Antibody variants against the effector component of propane 2-monooxygenase

The target was the effector component of propane 2-monooxygenase, a bacterial enzyme that oxidizes propane. The site, modelled with an antibody Fv bound, consisted mainly of strands and adjoining loops, with helices at its edge.

Target sequence: MTSVGGLDSTYNFVGIVMARSAEGDAVADALRGKPGVEIIQQPAFWDIRAADKLEIDYDEVSEELGIDVDAYTIQHEMSTHYGRMVTTDDKLILFGDPIEAMNFLNGDT

Starting antibody: VH: EVQLVQSGAEVKKPGASVKVSCKASGYNFNKYAIHWVRQAPGQGLEWIGYIIPFAGIATYRRKFQGRVTMTADTSTSTVYMELSSLRSEDTAVYYCARVTDDIPDLYYWGQGTLVTVSS VL: DVQVTQSPSSLSASVGDRVTITCRSSQSVQYRNGKNLLSWYLHKPGKAPQLLIYEASNRASGVPDRFSGSGSGTDFTLTISSLQPEDFATYYCQQDYSLPFTFGQGTKVEIK

Predicted structure:
């Protein structure tokens, strides 16, 4: 119900918490500077956030890391997330709206 | 002007629970995780866990799992740490703390809350 | 869990002395990007801990030049080049390489 400051709160706020590892750093670097993405470095982890939806493109992470990355690579270094996670062949997506996530899985966008 | 102001000292008996508050001001409450660290008399510092306030998601050190609960109230910019089934070894000063944008370690600290567990 | 161990447990020193405290981790805390995820804190009774050094060698905001950190991998050092009266305290290293965060047992620096 209540909006809070920053990324417009509890309505459509999503995020992923990545360990500080080569893989976690690569995810953060791949997302740095993207519109609507906020990256907060914490001790031993990255707190990465966006309003509504966060997309992590495996090829972009692979470029940062220098080896091929898939959903398993990212999830192995993830401690938690907030939002509904959908994994595809080319990206990991976090949806704030569960209806949007369901429509995506059924072929709607 | 970032401030983390904690609730006052508590005296508890073994088996009871304690709930310590940490009221944040001077920044966007939802931007930063809040960590809890304690120090028992004559002991070093011990990390307990953290909470991400806007999501209400917390991660706890394994030894506290099942006894600690962290919550946040965004309307009052306050986080809470509740520790149950208290034992004498839980006597400690409890601190809340957070990082900055530029410094990825615990830079801002609350003043500490002494919790004493005695018969 | 990654453990960190400090040496010495305590020391006595006079104002103006150079003080060196060491911290050793049970495994490397260096990430592939070269950063060493080890920090140093100062703690006085009745006060909150104060961050001195992060990522092994960076001084936190407001920390005087006399504090410096060095080391990599598993072996780290905090140096106070000329001890001041306000520096008598307990010092802790902390690894923030992986959860759970762990602190050294502390080094108490006392007036000789």
């Amino acid at each position: 119900m209540t909006s809070v400051g920053g990324l417009d709160s509890t309505y459509n706020f999503v995020g992923i918490v990545m360990a500080r590892s080569a893989e976690g750093d690569a995810v953060a670097d791949a997302l740095r500077g993207k519109p609507g993405v906020e990256i907060i470095q914490q001790p031993a982890f990255w707190d990465i956030r966006a309003a509504d939806k966060l997309e992590i493109d495996y090829d972009e992470v692979s470029e940062e890391l220098g080896i091929d990355v898939d959903a398993y690579t990212i999830q192995h270094e993830m401690s938690t997330h907030y939002g509904r996670m959908v994994t595809t062949d080319d990206k990991l997506i976090l949806f704030g709206d569960p209806i949007e996530a369901m429509n995506f899985l059924n072929g709607d966008t | 002007e970032v401030q983390l102001v904690q609730s006052g000292a508590e005296v508890k008996k073994p088996g009871a629970s304690v709930k310590v508050s940490c009221k944040a001001s001077g920044y966007n409450f939802n931007k930063y995780a809040i960590h809890w660290v304690r120090q028992a008399p004559g002991q070093g510092l011990e990390w307990i866990g953290y909470i991400i306030p806007f999501a209400g998601i917390a991660t706890y050190r394994r030894k506290f799992q099942g006894r600690v609960t962290m919550t946040a109230d965004t309307s009052t910019s306050t986080v809470y740490m509740e520790l149950s089934s208290l034992r004498s070894e839980d006597t400690a000063v409890y601190y809340c703390a957070r990082v900055t944008d530029d410094i990825p370690d615990l830079y801002y600290w609350g003043q500490g809350t002494l919790v004493t567990v005695s018969s | 869990d990654v453990q960190v161990t400090q040496s010495p447990s305590s020391l006595s020193a006079s104002v103006g002395d150079r003080v060196t405290i060491t911290c050793r981790s049970s495994q490397s805390v260096q990430y592939r990007n070269g950063k060493n995820l080890l920090s140093w804190y100062l703690h006085k009774p009745g006060k909150a801990p104060q961050l001195l050094i992060y990522e092994a060698s960076n001084r936190a905001s407001g920390v005087p030049d006399r504090f410096s950190g060095s080391g990599s991998g598993t072996d780290f050092t905090l140096t106070i080049s000329s001890l001041q009266p306000e520096d008598f305290a307990t010092y802790y290293c902390q690894q923030d390489y992986s959860l759970p965060f762990t602190f050294g047992q502390g080094t108490k620096v006392e007036i000789k």

Numbering is sequential along each chain rather than by an antibody scheme. The site centred on target residues I40 to F45, flanked by E38, R49 and Y82 facing the heavy chain and R20, A22 and D25 facing the light chain. All structures and binding outcomes were predicted by a computer model, and none was measured. Each variant was compared with the parent sequence, meaning the best design at that point, and mutations were carried forward only where stated.

Light-chain F101L greatly improved the modelled interface and was carried forward. In CDR-L3, the phenylalanine had rested against target P43, A44 and F45, whereas leucine met only P43. The smaller side chain may have fitted this turn with less crowding.

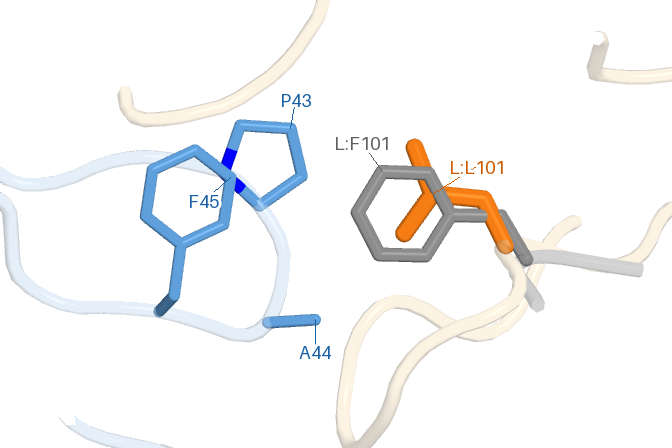
Light-chain F101L, with the old side chain in gray, the new one in orange and target P43, A44 and F45 in blue. Throughout, dashed lines are the polar contacts of just the one model drawn; the text counts only contacts that most of the models share.

Heavy-chain Y32N/V99Y was predicted to be very harmful. In CDR-H1, asparagine gave up the tyrosine's packing against target I40. In CDR-H3, valine had contacted target Q42 and P43, while tyrosine lay against Q41 and Q42 and hydrogen-bonded to the Q41 backbone. Heavy-chain H35 also lost target F45. Either mutation could have been responsible.

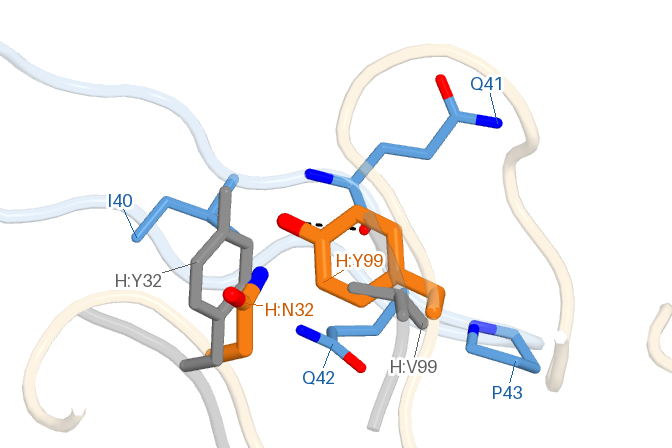
Heavy-chain Y32N/V99Y beside target I40, Q41, Q42 and P43.

Heavy-chain N28H was predicted to be harmless. The CDR-H1 asparagine had touched target D8 and histidine found no lasting partner, suggesting that this contact mattered little.

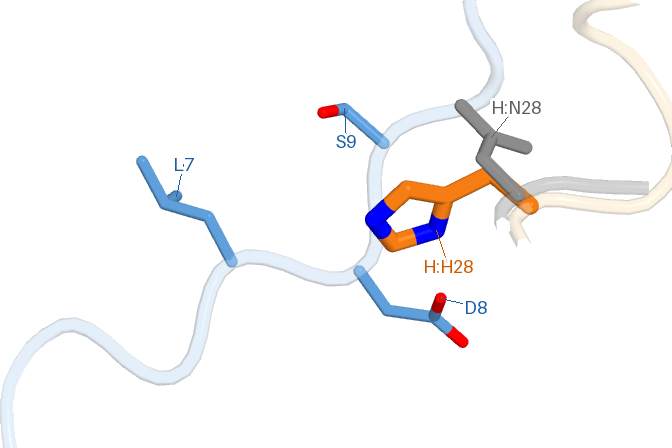
Heavy-chain N28H near target L7, D8 and S9.

With light-chain D96I, the modelled interface deteriorated. This CDR-L3 position kept both its packing with target P43 and its main-chain hydrogen bond to A44, and light-chain Y31 gained a hydrogen bond to target R20. The contacts did not explain the decline.

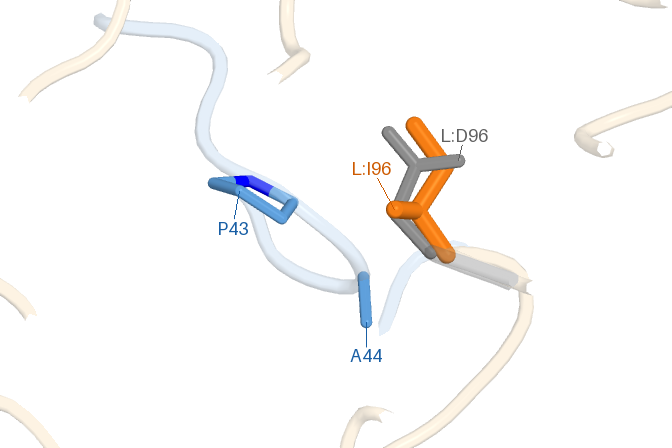
Light-chain D96I beside target P43 and A44.

Heavy-chain N28T left predicted affinity essentially unchanged. Threonine lost the contact with target D8 and only grazed G6 and L7, again pointing to a tolerant position.

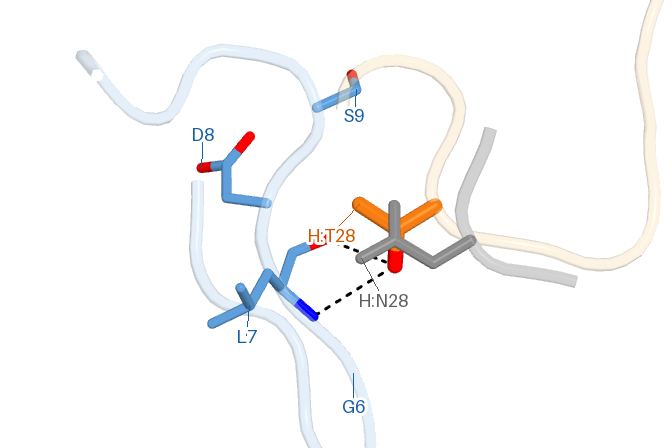
Heavy-chain N28T near target G6, L7, D8 and S9.

Heavy-chain K31W/I52Y was expected to reduce affinity sharply. The CDR-H1 lysine had formed a salt bridge with target E38 and a backbone hydrogen bond to R49, while the CDR-H2 isoleucine had lightly touched target V17, D47 and Y82. The variant could not be placed reliably on the target, so its contacts were unknown. Lost charge and added bulk were both plausible causes.

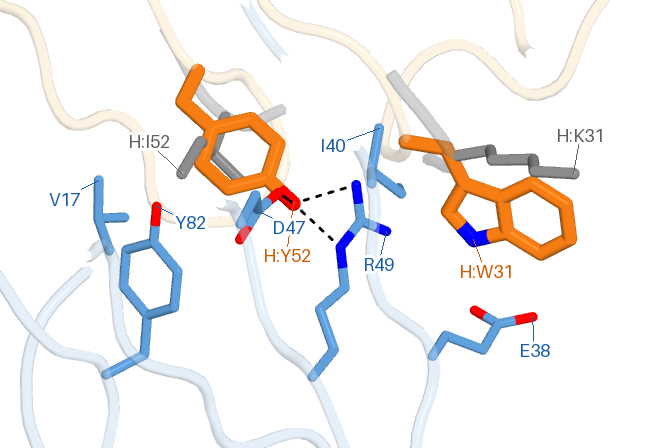
Heavy-chain K31W/I52Y with target V17, E38, I40, D47, R49 and Y82.

Heavy-chain Y32K with light-chain E55Y was predicted to be severely harmful. Originally, the heavy-chain tyrosine had leaned on target I40 and the CDR-L2 glutamate had skimmed target Q41. No dependable binding geometry emerged for the variant, and the two effects could not be separated.

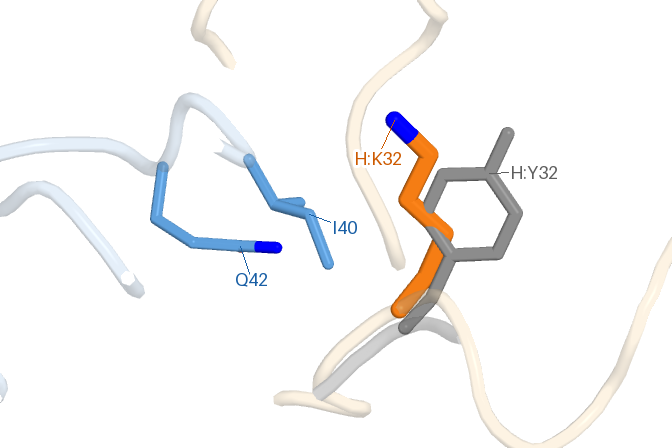
Heavy-chain Y32K with target I40 and Q42.

Heavy-chain V99F caused a large deterioration of the modelled interface. Phenylalanine kept the valine's contacts with target Q42 and P43 and added Q41, but heavy-chain H35 lost target F45, as it had in the variant containing V99Y. An aromatic ring was probably too bulky for this central position.

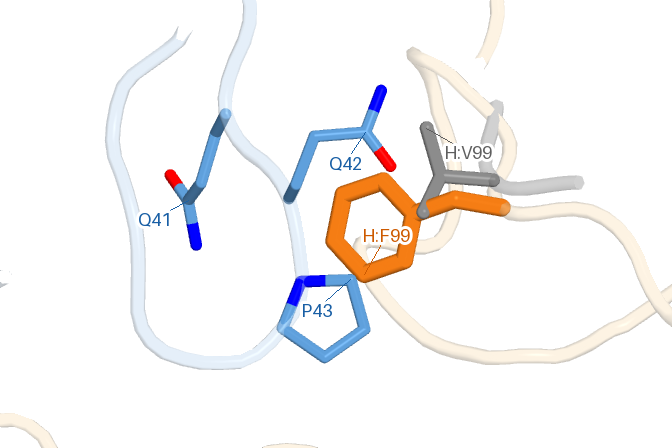
Heavy-chain V99F beside target Q41, Q42 and P43.

Heavy-chain P104W was expected to reduce affinity. Both residues packed against target Q41 from CDR-H3, but the salt bridge between heavy-chain K31 and target E38 disappeared. Replacing a rigid proline with a large ring may have altered how the heavy chain sat.

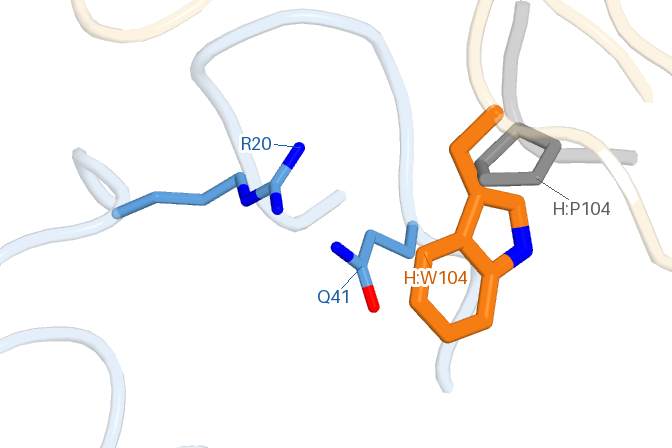
Heavy-chain P104W near target R20 and Q41.

Heavy-chain N28T with light-chain R32K was predicted to be harmless. Threonine again lost target D8. The CDR-L1 arginine had contacted target A22 and D25 and hydrogen-bonded to the E64 backbone, whereas lysine only brushed A22 and L65. Light-chain Y31 may have compensated by bonding to the target R20 backbone and packing against S21.

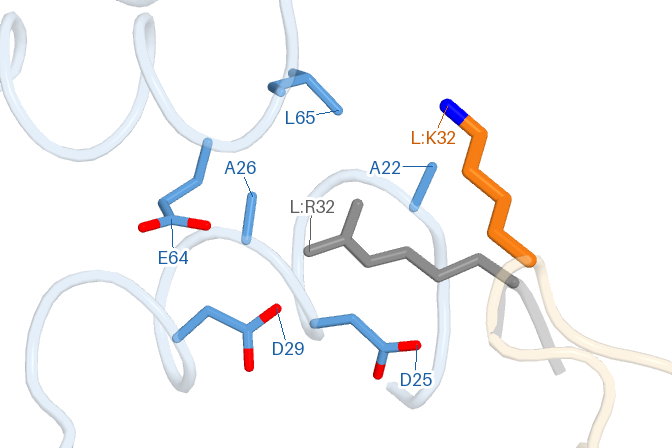
Light-chain R32K near target A22, D25, E64 and L65.

Heavy-chain Y32D with light-chain L101M was predicted to be harmful. Aspartate exchanged the tyrosine's packing against target I40 for a hydrogen bond to Q42, while methionine, like leucine, touched target P43. In CDR-L1, Y31 left target D25 for S21 and the R20 backbone, and light-chain N33 bonded to D25. The new polar contacts may not have repaid the lost aromatic packing, although neither mutation was tested alone.

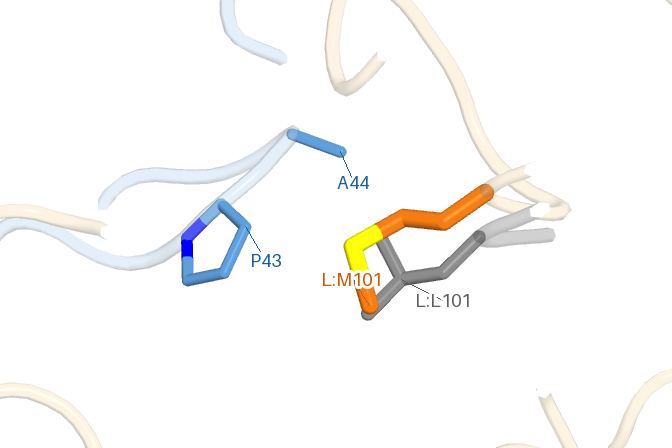
Light-chain L101M beside target P43 and A44.

Heavy-chain T100S with light-chain Y97R was expected to enhance affinity, and both mutations entered the parent sequence. Neither threonine nor serine in CDR-H3 engaged the target consistently. In CDR-L3, arginine replaced the tyrosine's marginal contacts with target R20 and A44 with a hydrogen bond to the R20 backbone. That bond was a plausible source of the gain, but an indirect effect of serine remained possible. Heavy-chain H35 lost target F45 here too, so that loss was not necessarily decisive.

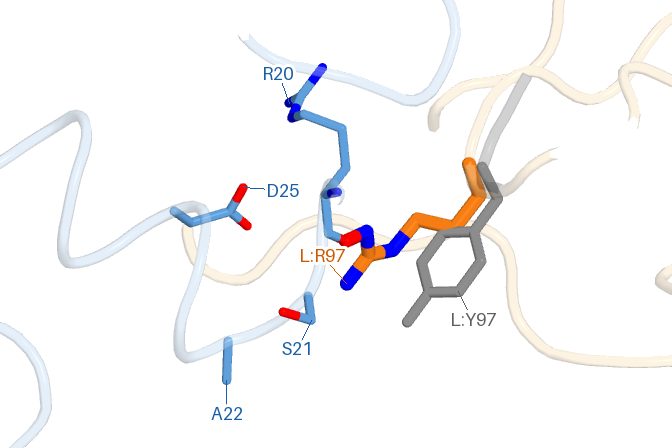
Light-chain Y97R near target R20, S21, A22 and D25.

With heavy-chain F54Y/V99G, the modelled interface deteriorated greatly. In CDR-H2, tyrosine preserved the packing against target F13, R49 and Y82 and added hydrogen bonds to D47 and Y82, but glycine lost the valine's hold on target Q42 and P43. The antibody shifted, separating heavy-chain K31 from target E38 and R49, and heavy-chain Y32 from target I40. A cavity or extra flexibility at the glycine could have caused this, as could the new hydroxyl.

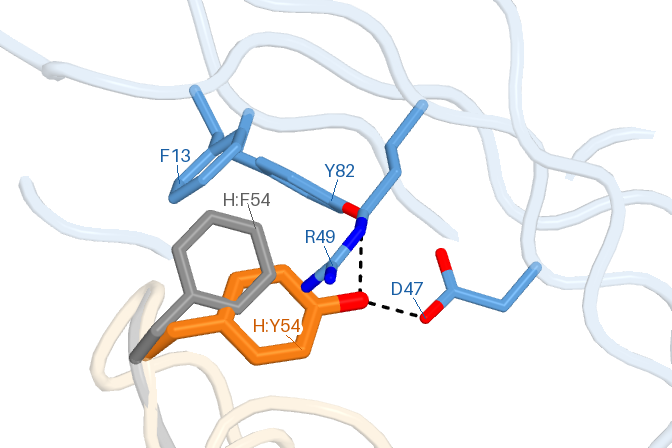
Heavy-chain F54Y with target F13, D47, R49 and Y82, with the old binder superimposed on the new pose.

Light-chain Y31R/R97Y made no appreciable difference to predicted affinity. The CDR-L1 tyrosine had lain against target R20 and D25. Arginine kept the R20 contact and formed a salt bridge with D25, but brought its positive charge close to that of R20. The restored CDR-L3 tyrosine lost the bond to the R20 backbone, while heavy-chain H35 and light-chain L99 gained contact with target F45. These gains and losses may have cancelled.

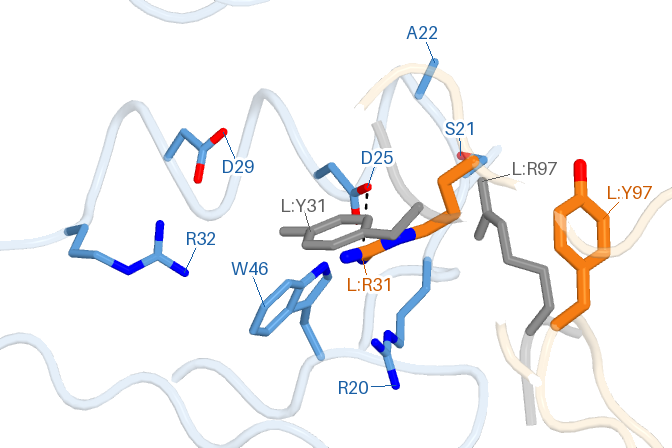
Light-chain Y31R/R97Y near target R20, S21, A22 and D25.

Light-chain Y31L was predicted to be helpful and joined the parent sequence. Leucine kept the tyrosine's contact with target R20 but not with D25. Light-chain L37 also settled against R20, and heavy-chain H35 and light-chain L99 against target F45, although heavy-chain V99 and L106 drew away from target P43. A compact, uncharged side chain may have suited the aliphatic part of R20 without the repulsion an arginine would bring.

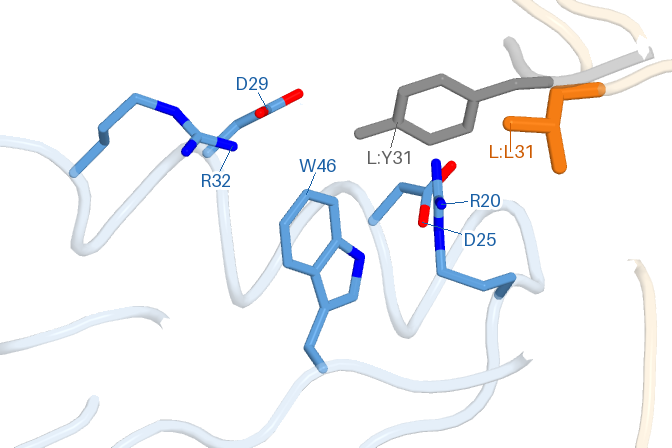
Light-chain Y31L near target R20, D25 and W46.

Heavy-chain K31R with light-chain E55Q left the modelled interface about as favorable as before. Arginine reproduced the lysine's salt bridge with target E38, packing against I40 and backbone bond to R49, consistent with either basic residue serving. Glutamine, like glutamate, scarcely reached target Q41. Heavy-chain V99 and L106 regained target P43 without evident benefit.

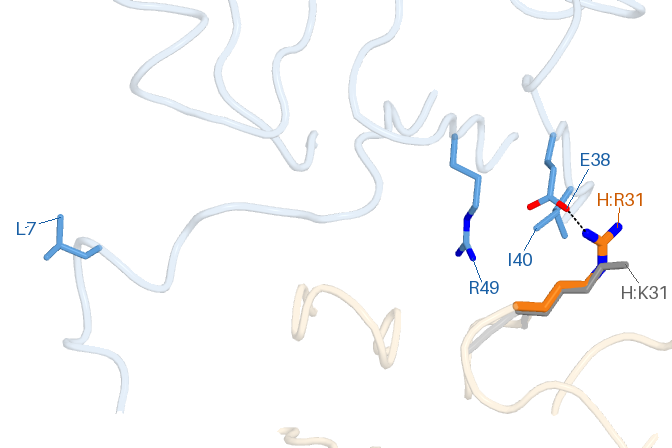
Heavy-chain K31R with target L7, E38, I40 and R49.

Heavy-chain A33Y/H35N was expected to reduce affinity greatly. In CDR-H1, alanine had only grazed target Q42, whereas tyrosine pressed against Q42 and D47 and hydrogen-bonded to D47. Asparagine lost the histidine's hydrogen bond to target Q42 and its packing with P43 and F45. The antibody moved, bringing heavy-chain I52 onto target Y82 and heavy-chain V99 onto target P43, and taking heavy-chain I57 off target T80. The added bulk, the missing histidine or both may have unseated it.

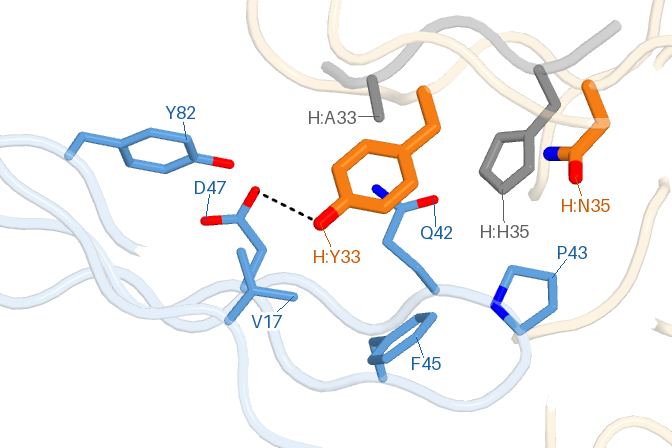
Heavy-chain A33Y/H35N with target Q42, P43, F45 and D47.

The best design overall combined light-chain Y31L/Y97R/F101L with heavy-chain T100S. Its interface was modelled with confidence and ranked far above that of the starting antibody.

Final antibody: VH: EVQLVQSGAEVKKPGASVKVSCKASGYNFNKYAIHWVRQAPGQGLEWIGYIIPFAGIATYRRKFQGRVTMTADTSTSTVYMELSSLRSEDTAVYYCARVSDDIPDLYYWGQGTLVTVSS VL: DVQVTQSPSSLSASVGDRVTITCRSSQSVQLRNGKNLLSWYLHKPGKAPQLLIYEASNRASGVPDRFSGSGSGTDFTLTISSLQPEDFATYYCQQDRSLPLTFGQGTKVEIK

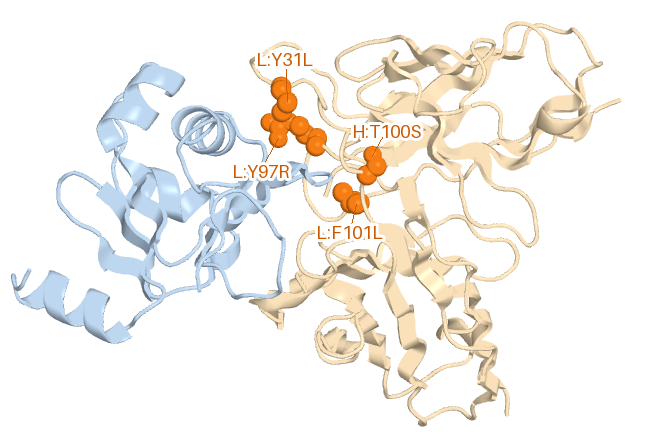
The final complex, with the target in pale blue, the antibody in pale orange and side chains that differ from the start as orange spheres.

Overall, the predictions favored a close but uncrowded fit around target Q42 to F45. Light-chain position 101 did better with leucine than phenylalanine, heavy-chain 99 with valine than phenylalanine, and light-chain 96 with aspartate than isoleucine, while heavy-chain H35 supplied both packing and a hydrogen bond. Near target R20, they favored leucine at light-chain 31 and, less certainly, arginine at light-chain 97 to bond with the backbone. Elsewhere on the heavy chain, the preferred designs kept a basic residue at 31 for target E38, tyrosine at 32 for I40, proline at 104 for Q41 and phenylalanine at 54 for F13, R49 and Y82, whereas position 28 tolerated change. The predictions argued against large aromatic residues at heavy-chain 99 and 104. On the evidence of paired mutations only, they also disfavored such residues at heavy-chain 31, 33 and 52, glycine at 99, and giving up established packing for new hydrogen bonds.